Substitutions in an antibody Fv directed at a Lactobacillus SLAP domain protein

The target was a SLAP domain-containing protein from Lactobacillus delbrueckii, or possibly one domain of it: MLKKVLQAGYNSFISASNVDGTTRTLKKNAYVYKKSKGKAVRYKNSVLKQNSQQQTYGSAVSIKGKKYYIIGVGKYIAKSDFK

The starting binder was an antibody Fv: VH: QVQLVQSGAEVKKPGSSVKVSCKASGGTFSNVSIGWVRQAPGQGLEWVGSVYPDYGDANYARKFQGRVTITADKSSNIAYMELTSLRFEDTAVYYCARERYTLKSKRPLVATTYIDVWGQGTTVTVSS VL: QSALTQPPSASGSPGQSVTISCTGTYNDIGLGNSASWYQQHAGKVPKLMIFEVSKRPSGVPDRFSGSKSGNTASLTVSGLQAEDEADYYCSSLDQIKETMVFGGGTKLTVL

Structure prediction before any mutation:
């Protein structure tokens, strides 16, 4: 059932099944973020390389007024870092 | 070679607090998480929580949320675990641990984490 | 309640192989490759035996191997020796909660 996918702060459409993503290309080096206490916080010292491809899932979401794509379970990249 | 050296054994009364330290030697706290794992007498390993010292970001097991604070000082290479409102059930050996991680950047992004270095353990006894 | 389920005990004779299971969920074992295994002799600190499902740290004999299928990780100890008698714990990262979780442990006895 979808209860697990409705939990706040999770990447809801990944948690119970494989979901095809949208392939997008980074226009610059990008940090990976997690959501912590309502804020986007850098996930460790993560950096993804300019021109690499990432799968994004669903529409961009807002965290504190900035738009992010979901790229993993609880993991985000700023929409502005994609071509 | 990195070693984690912990503070000495503690005997505490119920309702009090304990603060255990963990110092890295032969390396730094950069780009790692420092975790705490406890083991009550005759019991298994139980993850308490961890901190990422570069940002001070901490995560705790649900069981300890509200009673534990895990911190680190990158400049001194010392991490701390403070556990409050101690109970008899908190009697255990408390290990600090260096947590390594790997990120996979495709389909979907996932993290992997494991402990590659363990401290010697600190015995905390809660007794009246 | 351990997040990961291990048998409480396992046994084998010298020279035999034993497999210890570690069953979790999609969020911890199935998704990604975060399963790890720790050996603990009585009165000693734990030691990393397997990380990232199947990798061995330097100094761990190749008779220790790891794998997973679905939501179950496995540790196999082949060519059992008396020194392998210890407690074995599996661990993984819960991708949703961002917490490390452990199995309840398996006491391996060499007969």
């Amino acid at each position: 059932m979808l209860k697990k996918v409705l939990q706040a702060g999770y990447n809801s459409f990944i948690s119970a099944s494989n979901v095809d993503g949208t392939t997008r290309t980074l226009k610059k080096n990008a940090y990976v973020y997690k959501k912590s206490k309502g804020k986007a916080v850098r996930y460790k010292n993560s950096v993804l390389k300019q021109n690499s491809q990432q799968q994004t899932y669903g529409s961009a979401v807002s965290i504190k007024g900035k738009k992010y794509y979901i790229i993993g379970v609880g993991k985000y990249i700023a929409k502005s870092d994609f071509k | 070679q990195v070693q984690l050296v912990q503070s000495g054994a503690e005997v505490k009364k119920p309702g009090s607090s304990v603060k255990v330290s963990c110092k890295a030697s032969g390396g730094t706290f950069s780009n790692v998480s420092i975790g705490w794992v406890r083991q009550a007498p005759g019991q298994g390993l139980e993850w308490v929580g961890s901190v990422y010292p570069d940002y001070g970001d901490a995560n705790y097991a649900r069981k300890f949320q509200g009673r534990v604070t895990i911190t680190a000082d990158k400049s001194s290479n010392i991490a701390y675990m403070e556990l409050t409102s101690l109970r008899f059930e908190d009697t255990a050996v408390y290990y600090c641990a260096r947590e390594r991680y790997t990120l996979k950047s495709k389909r979907p992004l996932v993290a992997t984490t494991y402990i590659d270095v363990w401290g010697q353990g600190t015995t905390v006894t809660v007794s009246s | 309640q351990s997040a990961l389920t291990q048998p409480p005990s396992a046994s084998g004779s010298p020279g035999q192989s034993v497999t210890i299971s570690c069953t979790g969920t999609y969020n911890d074992i199935g998704l990604g490759n975060s399963a790890s295994w720790y050996q603990q002799h009585a009165g000693k600190v734990p030691k990393l035996m397997i990380f990232e499902v199947s990798k061995r740290p330097s100094g761990v004999p190749d008779r220790f191997s790891g794998s997973k299928s679905g939501n179950t990780a496995s540790l196999t100890v082949s060519g059992l020796q008396a020194e392998d008698e210890a407690d074995y714990y599996c661990s993984s990262l819960d991708q949703i909660k961002e917490t490390m979780v452990f199995g309840g442990g398996t006491k391996l006895t060499v007969l």

Heavy- and light-chain residues carry the prefixes H: and L:, and target residues carry none. Numbering is sequential along each chain and follows no antibody scheme. All structures and outcomes here were predicted rather than measured, and real binding may differ.

The site included a target loop running from Tyr43 to Leu48, where heavy-chain tyrosines gathered around Lys44 and Asn45. The long CDR-H3 reached on to Gln55, Tyr57 and Ile71, while acidic binder residues met Lys34 and Lys75. The starting Fv served as the current lead until a design improved on it.

Design 1 was H:Tyr52→Lys/L:Glu98→Tyr. The tyrosine had lain against Lys44 and Asn45, hydrogen-bonding to the latter, and the glutamate had formed salt bridges with Lys34 and Lys75. Predicted affinity decreased. No reliable pose emerged, but adding positive charge and removing negative charge probably suited this lysine-rich surface poorly.

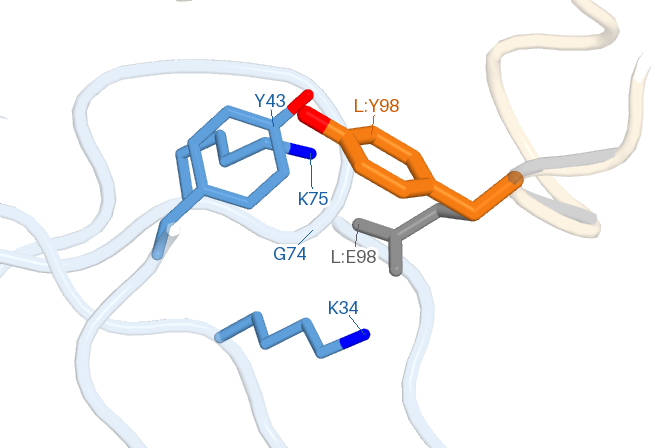
L:Glu98→Tyr overlaid on the earlier pose near Lys34 and Lys75, with the old side chain gray, the new one orange and target residues blue. The close-ups each come from a single predicted structure, whose polar contacts are dashed; the discussion ignores those that don't recur across predictions.

Design 2 combined H:Tyr52→Thr/H:Leu103→Ala/H:Ser105→Ile. Besides the tyrosine at Lys44 and Asn45, it replaced a leucine resting on Tyr43 and Ser46 and a serine grazing Leu48 and Gln54. The calculation disfavored it. The binder could not be placed with confidence, perhaps because threonine and alanine covered less of the target loop.

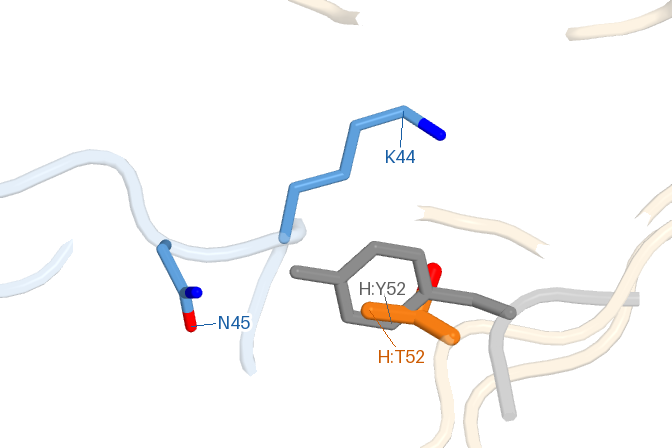
H:Tyr52→Thr beside Lys44 and Asn45.

In design 3, H:Asp57→Val/H:Tyr101→Lys replaced an aspartate paired with Lys34 and a tyrosine that touched Lys44 and hydrogen-bonded to the Asn45 backbone. Computed binding went down. The geometry was uncertain, although a lost ion pair and repulsion from Lys44 were both plausible causes.

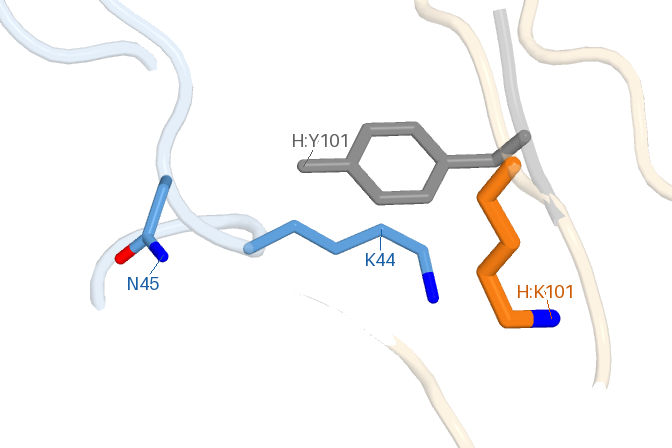
H:Tyr101→Lys superimposed on the earlier pose, with Lys44 and Asn45.

Design 4 carried H:Tyr101→Leu/H:Ser105→Asp/H:Leu109→Arg. The tyrosine had engaged Lys44 and Asn45, and the serine had brushed Leu48 and Gln54. H:Leu109 had nestled among Val32, Ile71 and Lys75, pairing its backbone with that of Ile71. The result was a predicted loss. No dependable structure was available to explain it, but arginine may have fitted badly between nonpolar side chains and a lysine.

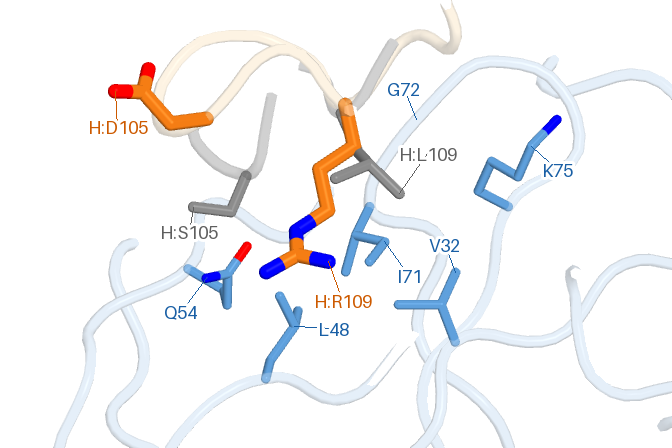
H:Leu109→Arg and H:Ser105→Asp on the earlier pose, with Val32, Leu48, Gln54, Ile71 and Lys75.

Design 5, H:Asp57→Glu/L:Leu31→Arg, lengthened the acid facing Lys34 and replaced a leucine that only just reached Val73. Predicted affinity fell. The pose was unresolved, so the cause could have been the longer acid, the added positive charge or both.

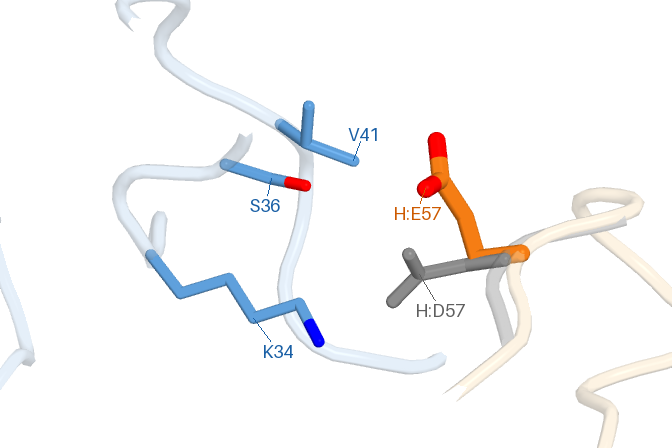
H:Asp57→Glu overlaid on the earlier pose near Lys34, Ser36 and Val41.

Design 6 introduced H:Tyr101→Glu/H:Pro108→Tyr, where the old residues had contacted the Lys44–Asn45 segment and Tyr57, respectively. This pair was disfavored by the calculation and gave no trustworthy complex. A charge complementary to Lys44 may have been a poor exchange for aromatic packing, or the new ring at H:108 may have been too bulky.

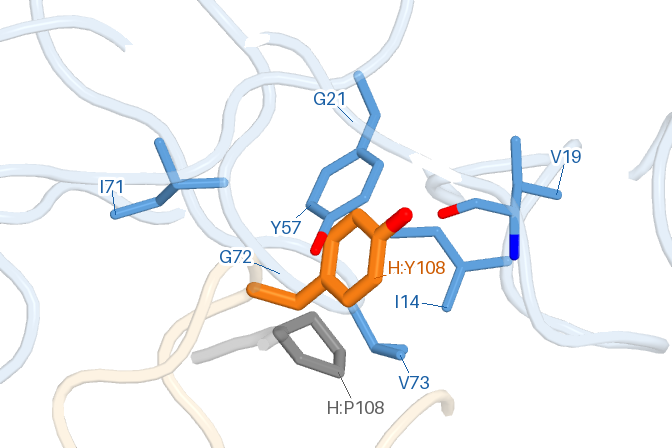
H:Pro108→Tyr on the earlier pose, with Tyr57, Ile71, Gly72 and Val73.

In design 7, H:Asp57→Asn/L:Ile96→Lys neutralized a partner of Lys34 and replaced an isoleucine lying against Tyr10 and Val73. Computed binding declined, and the starting Fv remained the current lead. With no settled pose, the missing salt bridge and a charge on a nonpolar patch were only possible explanations.

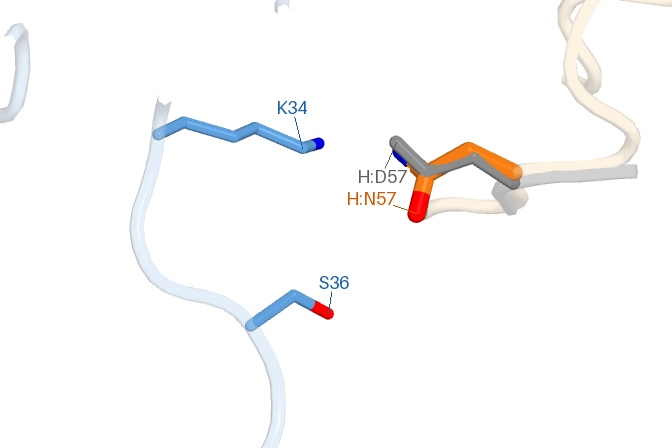
H:Asp57→Asn superimposed on the earlier pose beside Lys34 and Ser36.

Design 8 was H:Lys106→Gly/L:Glu98→Asp. The lysine had made no consistent target contact, whereas the glutamate had bridged Lys34 and Lys75. Predicted affinity increased greatly, and this design became the current lead.

The H:Gly106 backbone now hydrogen-bonded to Gln54. L:Asp98 kept the salt bridge to Lys34 and traded the one to Lys75 for a hydrogen bond to Tyr43. Elsewhere, H:Pro108 reached Leu2, L:Tyr26 reached Met1, and L:Ile96 moved from Tyr10 to Ala8. Glycine may have let CDR-H3 settle closer while removing a positive charge near a basic target, but neither substitution was tested alone.

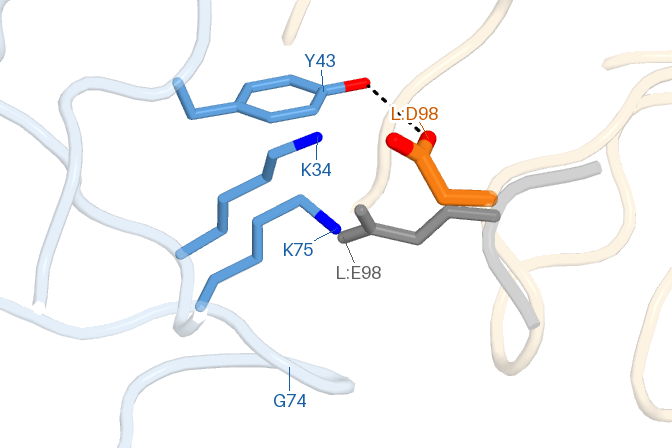
L:Glu98→Asp among Lys34, Tyr43 and Lys75.

Design 9 added H:Ala58→Thr/H:Leu103→Tyr/H:Ala111→Val. H:Ala58 had lacked a steady partner, the leucine had touched Tyr43 and Ser46, and H:Ala111 had touched Tyr43. Computed binding went up, and all three substitutions were carried forward.

H:Tyr103 lay against Ser46 and Leu48 and hydrogen-bonded to the Val47 backbone. H:Val111 stayed on Tyr43, and H:Thr58 still had no lasting contact. H:Asp54 gained a hydrogen bond to Asn45, while the contacts of H:Asn31 with Asn45, H:Ser33 with Lys44 and H:Leu109 with Lys75 faded. The larger side chains at H:103 and H:111 probably fitted the target loop more fully, though their separate contributions were unknown.

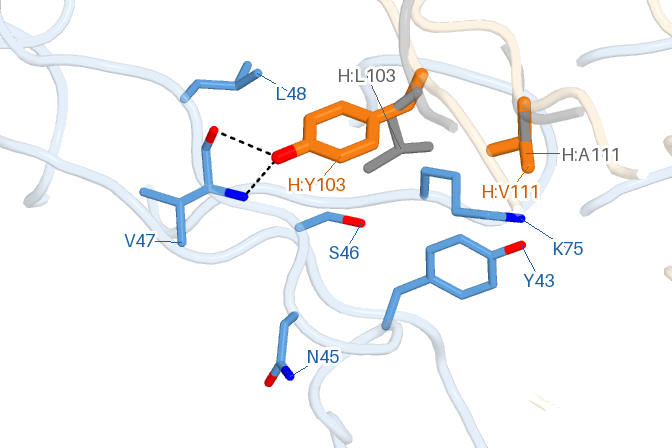
H:Leu103→Tyr and H:Ala111→Val with Tyr43, Ser46, Val47 and Leu48.

Design 10 tried H:Tyr55→Trp/H:Tyr101→His. H:Tyr55 had leaned on Arg42 and Lys44 and hydrogen-bonded to Arg42 and Asn45, while H:Tyr101 had held Lys44 and the Asn45 backbone. A large predicted loss followed. Both new rings kept their packing, and the tryptophan bonded to the Arg42 backbone, but neither bonded to Asn45. Hydrogen bonds from H:Tyr52 and H:Asp54 to Asn45 and from H:Tyr103 to Val47 also disappeared, suggesting that the polar network around the loop had loosened.

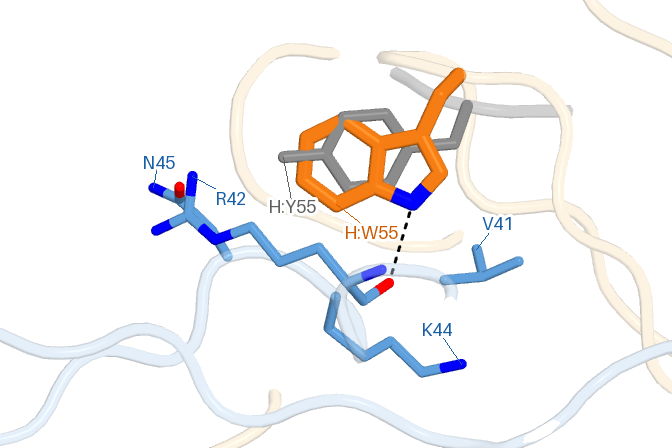
H:Tyr55→Trp with Val41, Arg42, Lys44 and Asn45.

Design 11, H:Tyr55→Trp/H:Tyr103→His, repeated the change beside Arg42 and Lys44 and replaced the tyrosine that spanned Ser46 to Leu48. Predicted affinity was essentially unchanged, so the current lead stood. The tryptophan packed against Arg42 and Lys44 and bonded to the Lys44 backbone, and the histidine touched and hydrogen-bonded to Ser46. Since tryptophan was tolerated here, H:Tyr101→His was the likelier source of the loss in design 10.

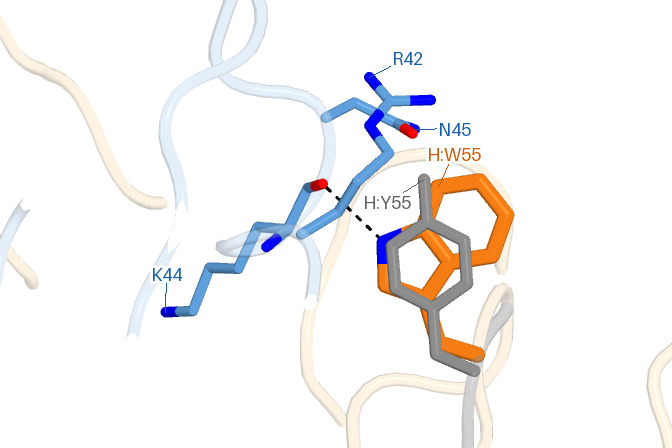
H:Tyr55→Trp beside Arg42, Lys44 and Asn45.

In design 12, H:Ser33→Asp/H:Pro108→Leu replaced a serine that now only skimmed Lys44 and a proline resting on Leu2 and Tyr57. The calculation favored the pair, and this design became the current lead.

H:Asp33 formed a salt bridge with Lys44. H:Leu108 kept the proline's partners, added Gly72 and made a backbone hydrogen bond to Tyr57, while H:Leu109 regained Lys75 and lost a contact with Leu48. Either substitution could have helped. The aspartate supplied a countercharge for a lysine already flanked by aromatic rings, and leucine offered a longer nonpolar reach and the backbone NH that proline lacks.

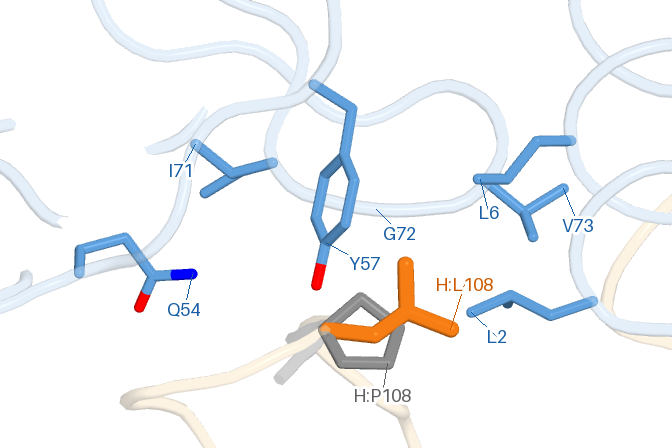
H:Pro108→Leu with Leu2, Tyr57 and Gly72.

Design 13 was H:Tyr103→Arg/H:Arg107→Lys. The tyrosine had covered Ser46 and bonded to the Val47 backbone, and the arginine had lain along Gln55 with its backbone bonded to Gln54. Computed binding dropped sharply. H:Arg103 hydrogen-bonded to Ser46 and Val47, and H:Lys107 kept the bond to Gln54, but the packing against Ser46 and Gln55 was gone. Hydrogen bonds apparently did not make up for close fit, and the added positive charge may also have cost something.

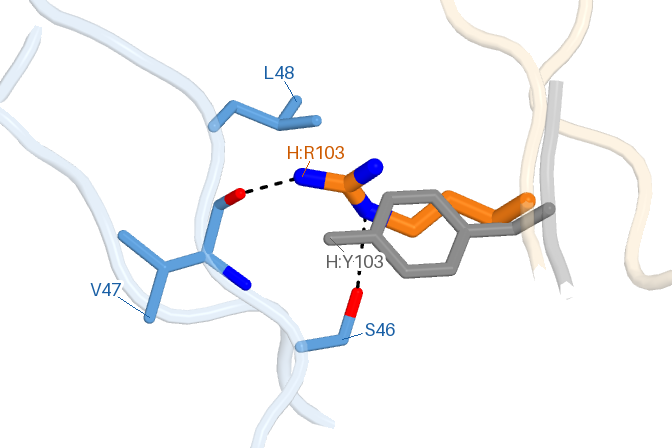
H:Tyr103→Arg beside Ser46, Val47 and Leu48.

Design 14 altered CDR-L1 through L:Tyr26→Trp/L:Asn27→Thr. The tyrosine had touched Met1 and Val5, and the asparagine had scarcely reached Val5. There was no clear predicted gain or loss, and neither substitution was kept. The tryptophan lay farther along the target's N-terminal helix, on Lys4, Val5 and Ala8, while the threonine found no steady partner. One patch of packing seemed to have replaced another of similar value.

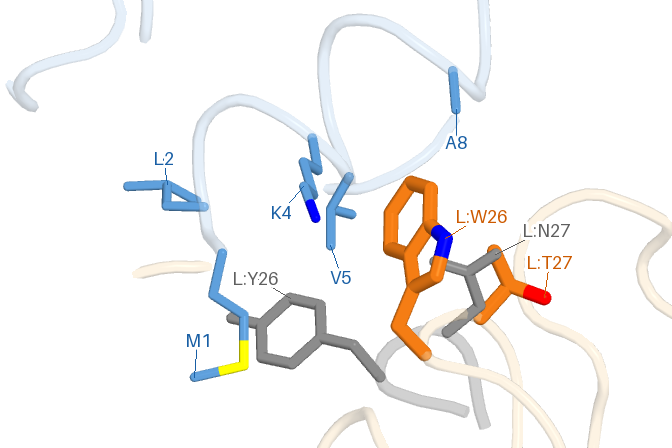
L:Tyr26→Trp/L:Asn27→Thr with Met1, Lys4, Val5 and Ala8.

Design 15, H:Tyr52→Asn/H:Leu108→Pro, removed the ring beside Lys44 and Asn45 and restored proline where leucine had met Leu2, Tyr57 and Gly72. It was strongly disfavored by the calculation. H:Asn52 hardly reached the loop, and H:Asn31 and H:Tyr55 lost hydrogen bonds to Asn45, although H:Tyr101 gained one. The proline touched Leu2, Leu6 and Tyr57 but lacked the Gly72 contact and the backbone bond to Tyr57. Both changes probably contributed.

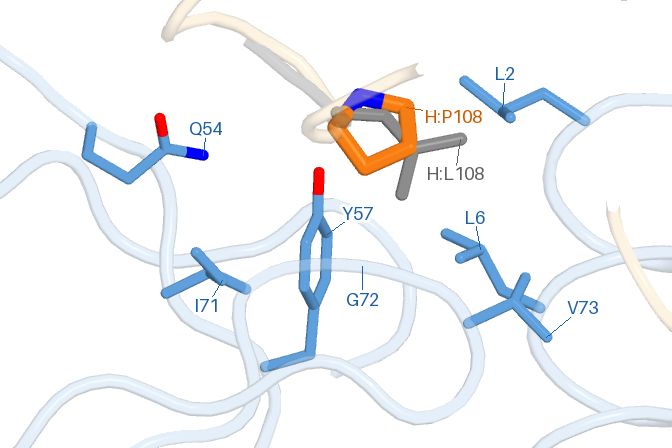
H:Leu108→Pro with Leu2, Leu6, Tyr57 and Gly72.

Design 16, H:Tyr52→Val/H:Leu109→Pro, replaced the same tyrosine along with the leucine that touched Ile71 and Lys75 and paired with the Ile71 backbone. Predicted affinity decreased steeply. The binder shifted on the target, the valine made no stable contact, and the proline, having no NH to donate, touched Ile71 without the backbone bond. New contacts appeared, including H:Asn59 with Lys34, but H:Tyr103 lost Val47 and H:Leu108 lost Leu2 and Gly72. Weakening separate anchors together probably allowed the movement.

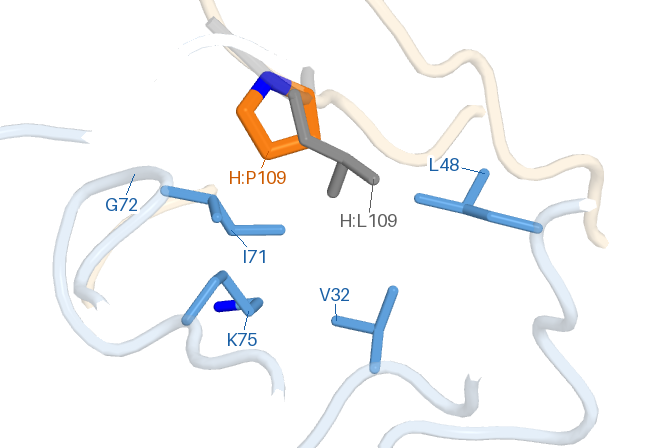
H:Leu109→Pro among Val32, Ile71 and Lys75.

The best design overall was design 12, which carried H:Ser33→Asp/H:Ala58→Thr/H:Leu103→Tyr/H:Lys106→Gly/H:Pro108→Leu/H:Ala111→Val/L:Glu98→Asp. Its predicted affinity was far above that of the starting Fv, and its interface was modelled with moderate confidence.

Its sequence was: VH: QVQLVQSGAEVKKPGSSVKVSCKASGGTFSNVDIGWVRQAPGQGLEWVGSVYPDYGDTNYARKFQGRVTITADKSSNIAYMELTSLRFEDTAVYYCARERYTYKSGRLLVVTTYIDVWGQGTTVTVSS VL: QSALTQPPSASGSPGQSVTISCTGTYNDIGLGNSASWYQQHAGKVPKLMIFEVSKRPSGVPDRFSGSKSGNTASLTVSGLQAEDEADYYCSSLDQIKDTMVFGGGTKLTVL

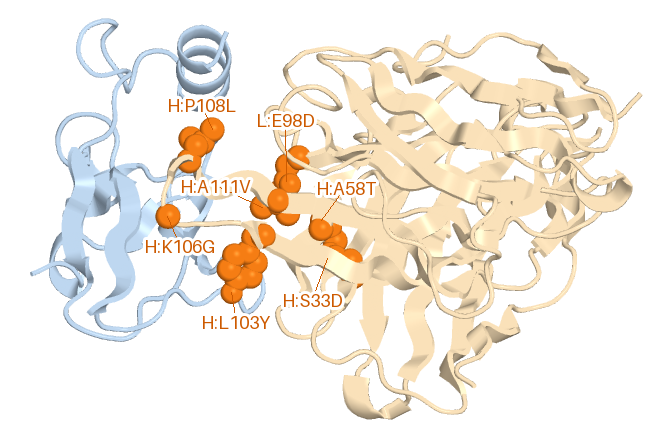
The whole final complex, with the target pale blue, the binder pale orange and side chains that differ from the start shown as orange spheres.

Because substitutions were always made in groups, the preferences at single positions remained inferences. Around Lys44 and Asn45, the predictions favored aromatic rings able to hydrogen-bond: tyrosine at H:52 and H:101, and tyrosine or tryptophan at H:55. They favored aspartate at H:33 for Lys44 and at H:57 for Lys34. Aspartate at L:98 accompanied a large predicted gain, although it was not among the final design's main contacts.

Along CDR-H3, the predictions favored a polar ring at H:103, glycine at H:106, arginine against Gln55 at H:107, leucines with backbones free to bond at H:108 and H:109, and valine against Tyr43 at H:111. An aromatic residue at L:26 and isoleucine at L:96 covered the target's N-terminal helix. The calculation disfavored designs that replaced H:Tyr52, H:Tyr101 or H:Asp57, exchanged the leucine at H:108 or H:109 for proline, or brought additional positive charge to this basic surface.